# Fitting a nanobody to the helices and loops of NusB

This site on NusB, a transcription antitermination protein from Alphaproteobacteria, mixes aromatic and aliphatic side chains with charged and polar ones. A binder has to cover the greasy parts without stranding polar groups away from water or crowding its own fit. Every structure and outcome here is computed, and none comes from a binding measurement.

Target sequence: MSNTTKSAQAMRSARIAGVQSLYEIEISNSSSDTIMVDFLHKRWSSFNEDMGEPFQPNKTKFVCLLRGVHKEKGYLDEIISAAINKDRKFELLDVLLKSILRAATFELLREPNVPLAVIINEYVEITHTFYFDNEAGFVNGVLDAAGKTLRAQ

Starting nanobody: DVQLVESGGGLVQAGGSLRLSCAASGFTLSSYNTYWGRQAPGKGREWVSGINLIGNFIAYASSVKGRFTISRDNAKNTLYLQMNNLKPEDTALYYCARGYRAGGYPYEYWGQGTQVTVSS

Here is the predicted structure of the unmutated complex.
Amino acid sequence: MSNTTKSAQAMRSARIAGVQSLYEIEISNSSSDTIMVDFLHKRWSSFNEDMGEPFQPNKTKFVCLLRGVHKEKGYLDEIISAAINKDRKFELLDVLLKSILRAATFELLREPNVPLAVIINEYVEITHTFYFDNEAGFVNGVLDAAGKTLRAQ
Amino acid sequence: DVQLVESGGGLVQAGGSLRLSCAASGFTLSSYNTYWGRQAPGKGREWVSGINLIGNFIAYASSVKGRFTISRDNAKNTLYLQMNNLKPEDTALYYCARGYRAGGYPYEYWGQGTQVTVSS
Repeated sequence: MSNTTKSAQAMRSARIAGVQSLYEIEISNSSSDTIMVDFLHKRWSSFNEDMGEPFQPNKTKFVCLLRGVHKEKGYLDEIISAAINKDRKFELLDVLLKSILRAATFELLREPNVPLAVIINEYVEITHTFYFDNEAGFVNGVLDAAGKTLRAQ
Repeated sequence: DVQLVESGGGLVQAGGSLRLSCAASGFTLSSYNTYWGRQAPGKGREWVSGINLIGNFIAYASSVKGRFTISRDNAKNTLYLQMNNLKPEDTALYYCARGYRAGGYPYEYWGQGTQVTVSS
């Protein structure tokens, strides 16, 4: 097994940056492309130090998340809504929480080479960087349910 | 010792404003992600807003976006929540909190909270 710790940490950084940018897209009047270009030009070089992450974001992964979620947002929201327990409704979730779930569900849907357990663990850990109540447990439950549906094969 | 002390709560009419303060001691606010949360009577704790350690990413719960503003004064080691256009549903005990330094959890520290009561 090759040692891919540096690659994995660059992917983690890309996921954090992706979630932040997806949030910014939703709360602003700016397009996905504008937010993406702004990050790559103004913030990428220092992002890892700003967030205390070991490595700078993998650019390809970051772009893939933003463009992929933008392209399939409606379908991703349907999948997430179906995976949510009766206790909460997708429409009423915080925009940041929606952004985490959209990025994660996109990977479940379109990244079959990334193991289910890896995706769930990564986005639960990312939820902890933004929240510190039981939101990480909620994210875990939704992604487990969505993953069972999407990865049944 | 890590300590967070909230203040600035009170009774206010709907439409009014309050500014909450959270004085931190025993650690440097700018070394951690920090948050405001609230708990209404008979309800679970609700995340309200967060700010990352360097202050360049800020997020809000959908219920308060556009009305509340989180900010931080590093020189005073104090976190703030400016609350405008207050509504009766904003009535709650408000807490500030410290998360784990970037890239992790598992440690949370909470203040005792400051009561905000919004009358209609």

Residues are numbered sequentially along each chain, not by an antibody scheme. The nanobody starts out touching NusB with its framework and all three binding loops, CDR1, CDR2 and CDR3. Each trial mutates the template, meaning the best nanobody so far.

## 1. Phe57Tyr/Ile58Leu/Ala59Arg

Problem: What does Phe57Tyr/Ile58Leu/Ala59Arg do in CDR2?

Solution: Predicted affinity is far lower. In the template, Phe57 rests against target Gln20, Tyr23 and Phe130. Ala59 also meets that tyrosine, while Ile58 only grazes it. The variant cannot be placed reliably, so crowding by the long, charged arginine is only one possible explanation.

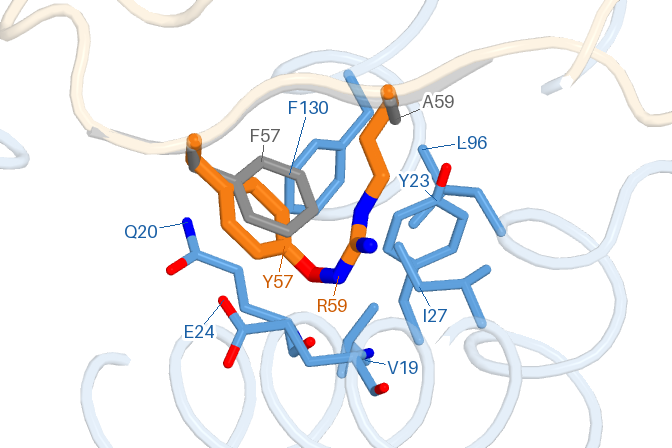
Phe57Tyr and Ala59Arg overlaid on the template's pose near target Gln20, Tyr23 and Phe130, with old side chains gray, new ones orange and target residues blue. Only one of the repeated predictions is pictured each time, with dashes for its possible hydrogen bonds; only those that persist from model to model count as bonds in the text.

## 2. Gly103Ile

Problem: How does Gly103Ile in CDR3 fare?

Solution: It ranks lower. Gly103 has no consistent target contact and the variant's position is uncertain, so contacts do not explain this. The loop may need glycine's backbone freedom.

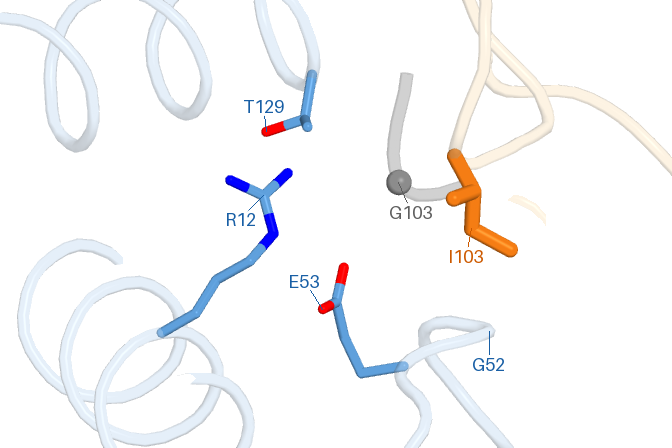
Gly103Ile on the template's pose, near target Gly52 and Glu53.

## 3. Tyr35Phe/Phe57Leu/Ala59Leu

Problem: What follows from Tyr35Phe/Phe57Leu/Ala59Leu, spanning CDR1 and CDR2?

Solution: Computed binding goes down, and no dependable complex emerges. Phe35 lacks the hydroxyl that hydrogen-bonds to the backbone of target Thr129, while the leucines reshape the surface facing target Tyr23 and Phe130. Any of these changes could contribute.

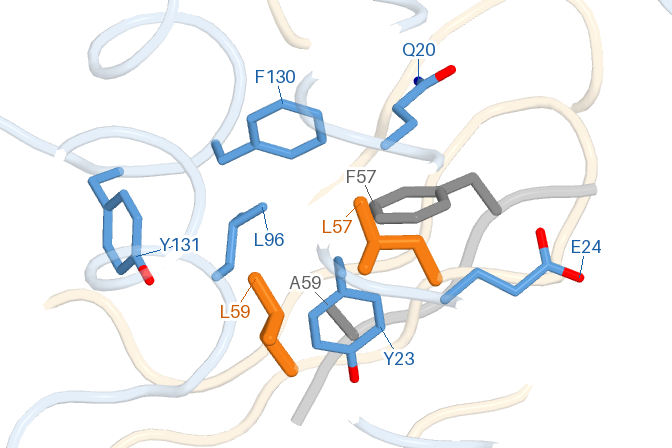
Phe57Leu and Ala59Leu beside target Tyr23, Leu96 and Phe130.

## 4. Tyr35Gln/Asn52Phe/Ile58Gln

Problem: How do the same loops respond to Tyr35Gln/Asn52Phe/Ile58Gln?

Solution: The variant comes out ahead in the prediction and becomes the template. Asn52 only brushes target Met51, whereas Phe52 lies against target Phe130. Gln35 keeps contact with target Phe132 but gives up Phe130 and the Thr129 hydrogen bond, and Gln58 remains peripheral. Binder Ile54 also trades target Asp50 for Gln20, Phe47 and Met51. Better nonpolar burial plausibly outweighs the lost bond, though no single mutation can take the credit.

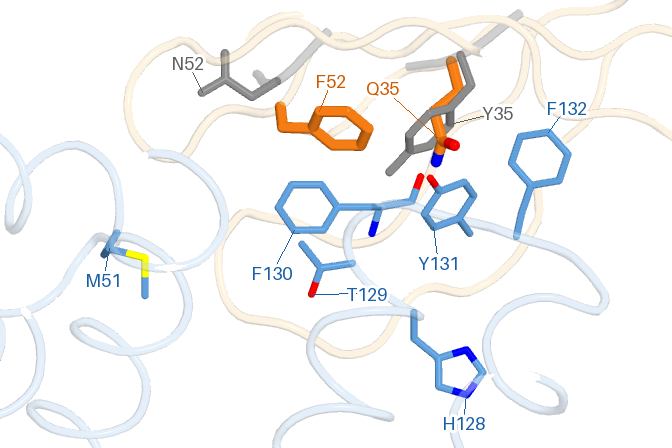
Tyr35Gln and Asn52Phe with target Thr129, Phe130 and Phe132.

## 5. Gly55Tyr/Phe57Trp

Problem: What happens when Gly55Tyr/Phe57Trp adds aromatic bulk to CDR2?

Solution: The design ranks far lower. The template's Gly55 backbone hydrogen-bonds to target Asp50, and Phe57 now sits among target Gln20, Tyr23, Leu96 and Phe130. Tryptophan may be too large there, but with paired mutations and no trustworthy placement, that remains a guess.

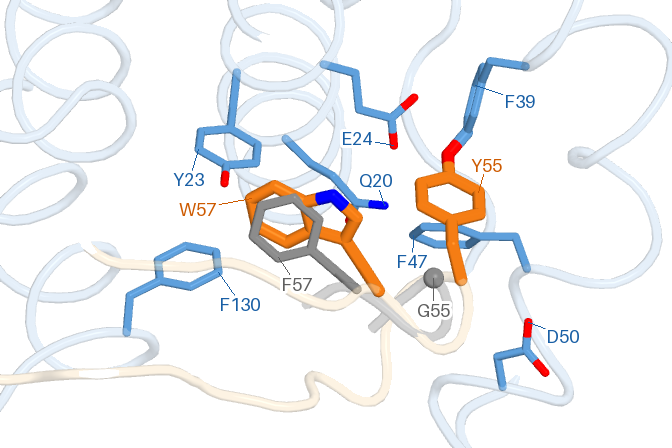
Gly55Tyr and Phe57Trp near target Tyr23, Asp50 and Phe130.

## 6. Phe57Gln

Problem: What does Phe57Gln do on its own?

Solution: It is predicted to impair binding severely, leaving the docking unresolved. A flexible polar amide probably cannot replace a flat hydrophobic ring among target Tyr23, Leu96 and Phe130.

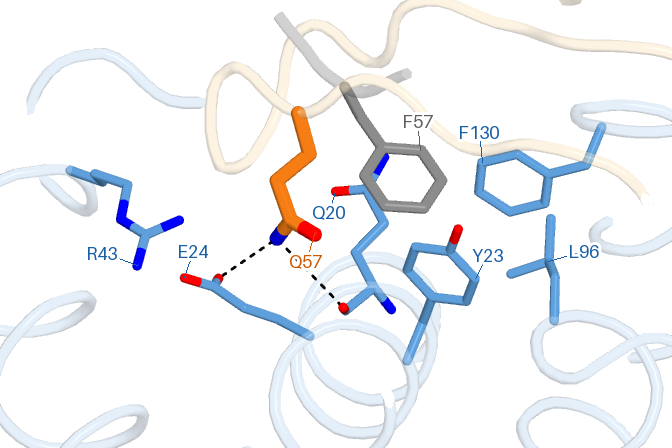
Phe57Gln among target Gln20, Tyr23, Leu96 and Phe130.

## 7. Ala59Ile

Problem: How does Ala59Ile, further along CDR2, compare?

Solution: It comes out far behind in the prediction. Alanine's methyl group sits against target Tyr23. The variant has no convincing fit, suggesting too little room for a branched side chain, even a hydrophobic one.

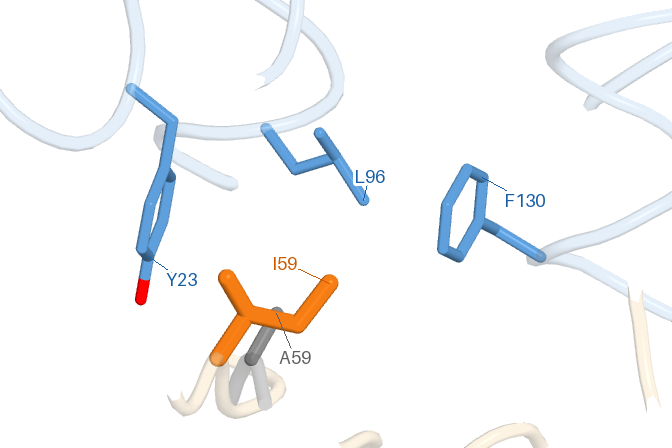
Ala59Ile beside target Tyr23, Leu96 and Phe130.

## 8. Ile54Asp/Tyr105Arg

Problem: What do the charges of Ile54Asp/Tyr105Arg bring to CDR2 and CDR3?

Solution: Predicted affinity is lower. Ile54 nestles against target Ile16, Gln20, Phe47 and Met51, but Asp54 merely skims Gln20, Arg43 and Asp50. Tyr105 leans on target Glu125 and hydrogen-bonds to His128, while Arg105 finds no lasting partner. The nanobody shifts, and its Phe57 loses target Leu96. Both charges may prefer water to these surfaces.

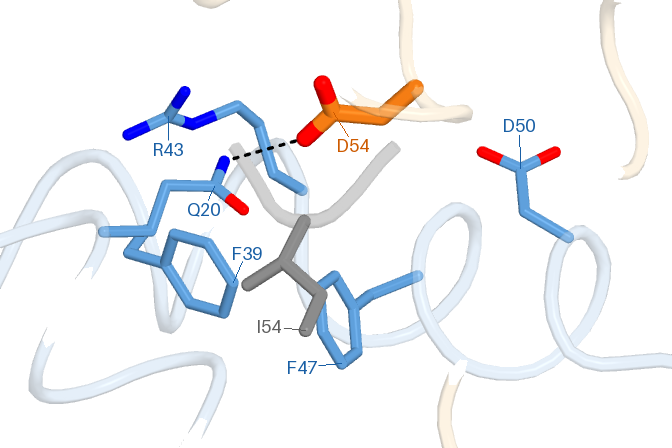
Ile54Asp near target Gln20, Arg43 and Asp50, with the template overlaid on the new pose.

## 9. Gln35Phe/Phe57Glu

Problem: Where does Gln35Phe/Phe57Glu, in CDR1 and CDR2, rank?

Solution: It ranks far lower. Gln35 touches target Phe132, but without a reliable complex, the effect of a ring there is unclear. Glu57 would put a charge beside target Leu96 and Phe130, probably at a steep cost in lost hydration.

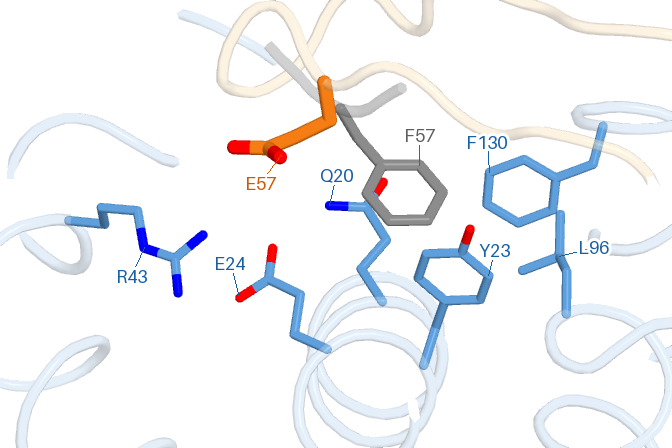
Phe57Glu on the template's pose, near target Tyr23, Leu96 and Phe130.

## 10. Asn33Tyr/Tyr105Leu

Problem: What is the effect of Asn33Tyr/Tyr105Leu in CDR1 and CDR3?

Solution: Computed binding drops sharply. Asn33 lightly touches target Thr129, where tyrosine might not fit, and a leucine side chain cannot reproduce Tyr105's hydrogen bond to target His128. The variant's geometry is too uncertain to separate these ideas.

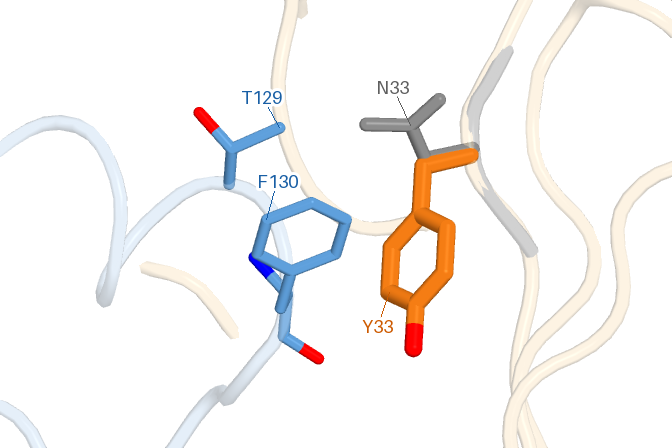
Asn33Tyr on the template's pose, beside target Thr129 and Phe130.

## 11. Ile54Thr/Phe57Glu/Glu108Lys

Problem: How does Ile54Thr/Phe57Glu/Glu108Lys perform across CDR2 and CDR3?

Solution: Predicted affinity is much lower, with no well-defined complex. Lys108 could relieve the repulsion between Glu108 and target Asp133, but any benefit seems overwhelmed by making hydrophobic positions 54 and 57 polar.

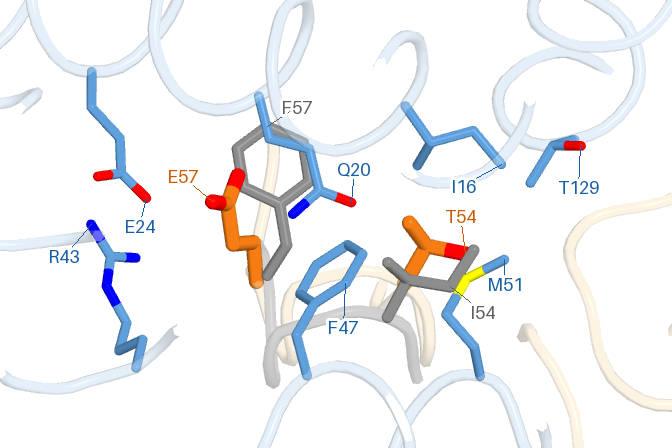
Ile54Thr and Phe57Glu on the template's pose, near target Ile16, Gln20 and Phe47.

## 12. Gly55Phe/Pro106Thr

Problem: What does Gly55Phe/Pro106Thr do in those same loops?

Solution: It is predicted to improve binding, and both mutations enter the template. In place of glycine's backbone bond to target Asp50, Phe55 reaches target Ile16, Ala17, Gln20, Phe39, Phe47 and Pro57, while binder Ile54 loses its packing against Gln20. Neither residue at 106 holds a target contact. The ring's burial is a tempting explanation, but replacing glycine or proline can also alter loop shape.

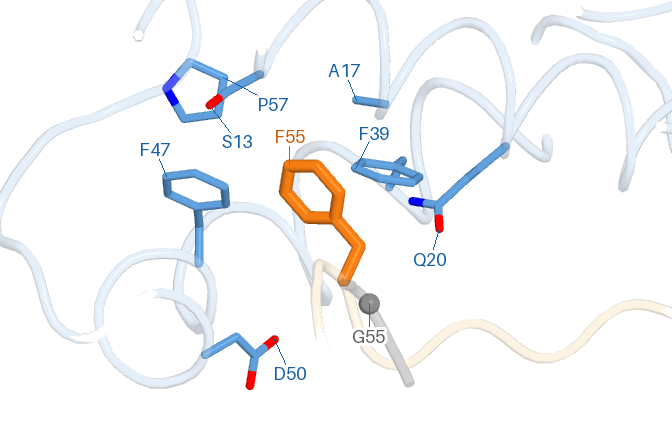
Gly55Phe among target Ala17, Gln20, Phe39, Phe47 and Pro57.

## 13. Ile54Leu

Problem: How does the CDR2 isomer swap Ile54Leu fare?

Solution: Computed binding is essentially unchanged, so the template keeps isoleucine. Leucine retains target Ile16 and Phe47, adding Ala17 and a backbone hydrogen bond to Gln20. These extras bring no clear gain, perhaps because the hydrophobic volume is the same.

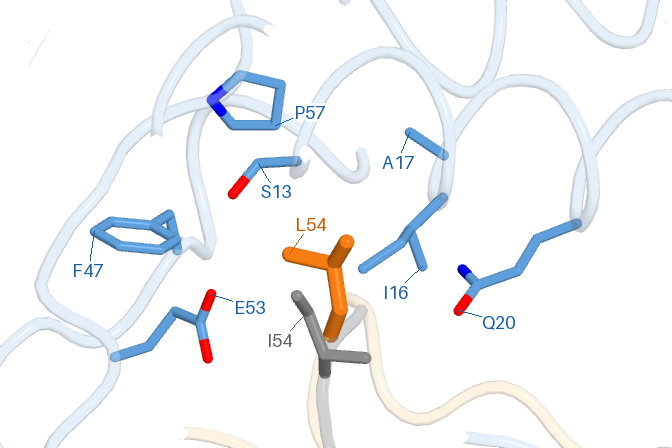
Ile54Leu with target Ile16, Ala17, Gln20 and Phe47.

## 14. Phe52Met/Phe57Gln

Problem: What comes of Phe52Met/Phe57Gln in CDR2?

Solution: The variant falls far behind in the prediction and cannot be positioned with confidence. Both original rings press on target Phe130. Phe57Gln alone already ranks far lower on an earlier template, so methionine's share is unknown.

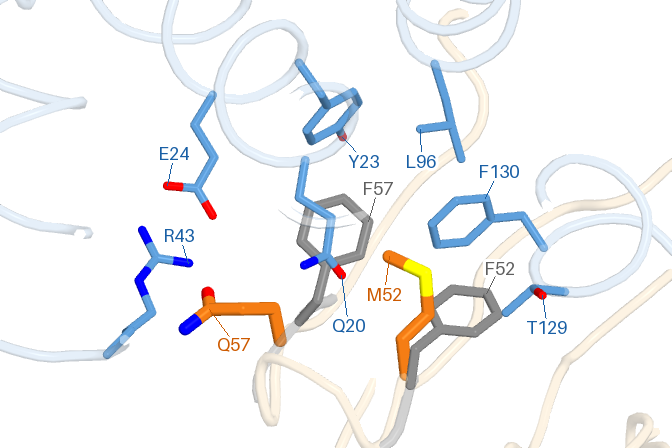
Phe52Met and Phe57Gln on the template's pose, near target Tyr23, Leu96 and Phe130.

## 15. Phe55Asn

Problem: What happens with Phe55Asn in CDR2?

Solution: It ranks about level, and the template keeps Phe55. Asparagine gives up the ring's broad packing and only grazes target Gln20 and Arg43, while binder Ser62 loses its hydrogen bond to the backbone of target Val95. The contacts do not explain the tie, which cautions against crediting the ring alone for trial 12.

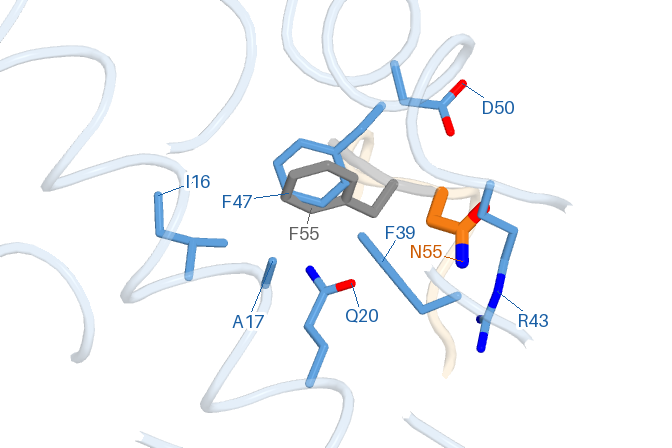
Phe55Asn near target Gln20, Phe39, Arg43 and Phe47.

## 16. Ile54Phe

Problem: How does CDR2 respond to Ile54Phe?

Solution: Computed binding goes up greatly, and the mutation is kept. Where isoleucine meets target Ile16 and Phe47, phenylalanine also reaches Ser13, Ala17, Glu53 and Pro57. Its backbone hydrogen-bonds to target Gln20 and to the backbone of Met51. Neighbouring binder Phe55 exchanges target Ala17 for Met51. The larger ring appears to fill the space between a target helix and loop more fully than isoleucine or leucine.

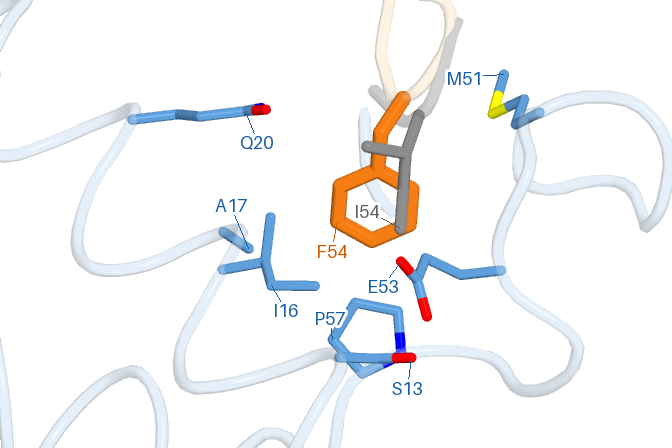
Ile54Phe among target Ser13, Ile16, Ala17, Glu53 and Pro57.

## What NusB asks of a binder

The best design carries Tyr35Gln/Asn52Phe/Ile54Phe/Gly55Phe/Ile58Gln/Pro106Thr. It ranks far above the start, and its interface is confidently predicted.

Final sequence: DVQLVESGGGLVQAGGSLRLSCAASGFTLSSYNTQWGRQAPGKGREWVSGIFLFFNFQAYASSVKGRFTISRDNAKNTLYLQMNNLKPEDTALYYCARGYRAGGYTYEYWGQGTQVTVSS

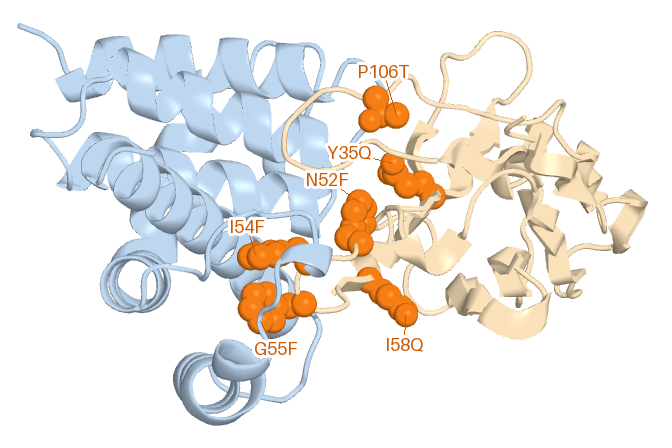
The final complex, with NusB pale blue, the nanobody pale orange and side chains that differ from the start as orange spheres.

The predictions favor an interface carried by an aromatic CDR2. The clearest cases are binder Phe54, against target Ile16, Phe47 and Pro57, and binder Phe57, against target Tyr23, Leu96 and Phe130. Binder Phe52 also meets Phe130, though its contribution is never isolated. Position 55 accepts phenylalanine or asparagine, while position 59 appears to need a small side chain such as alanine.

Around this core, the favored design retains framework Trp47 on target Leu96, Tyr131 and Phe132, hydrogen bonds from binder Tyr60 and Ser62, and CDR3 Tyr105 beside target Glu125 and His128.

The predictions argue against replacing Phe57, enlarging Ala59 or putting isoleucine at 103. Less certainly, since these mutations come only in combinations, they also disfavor a polar residue at 54 and the loss of Tyr105.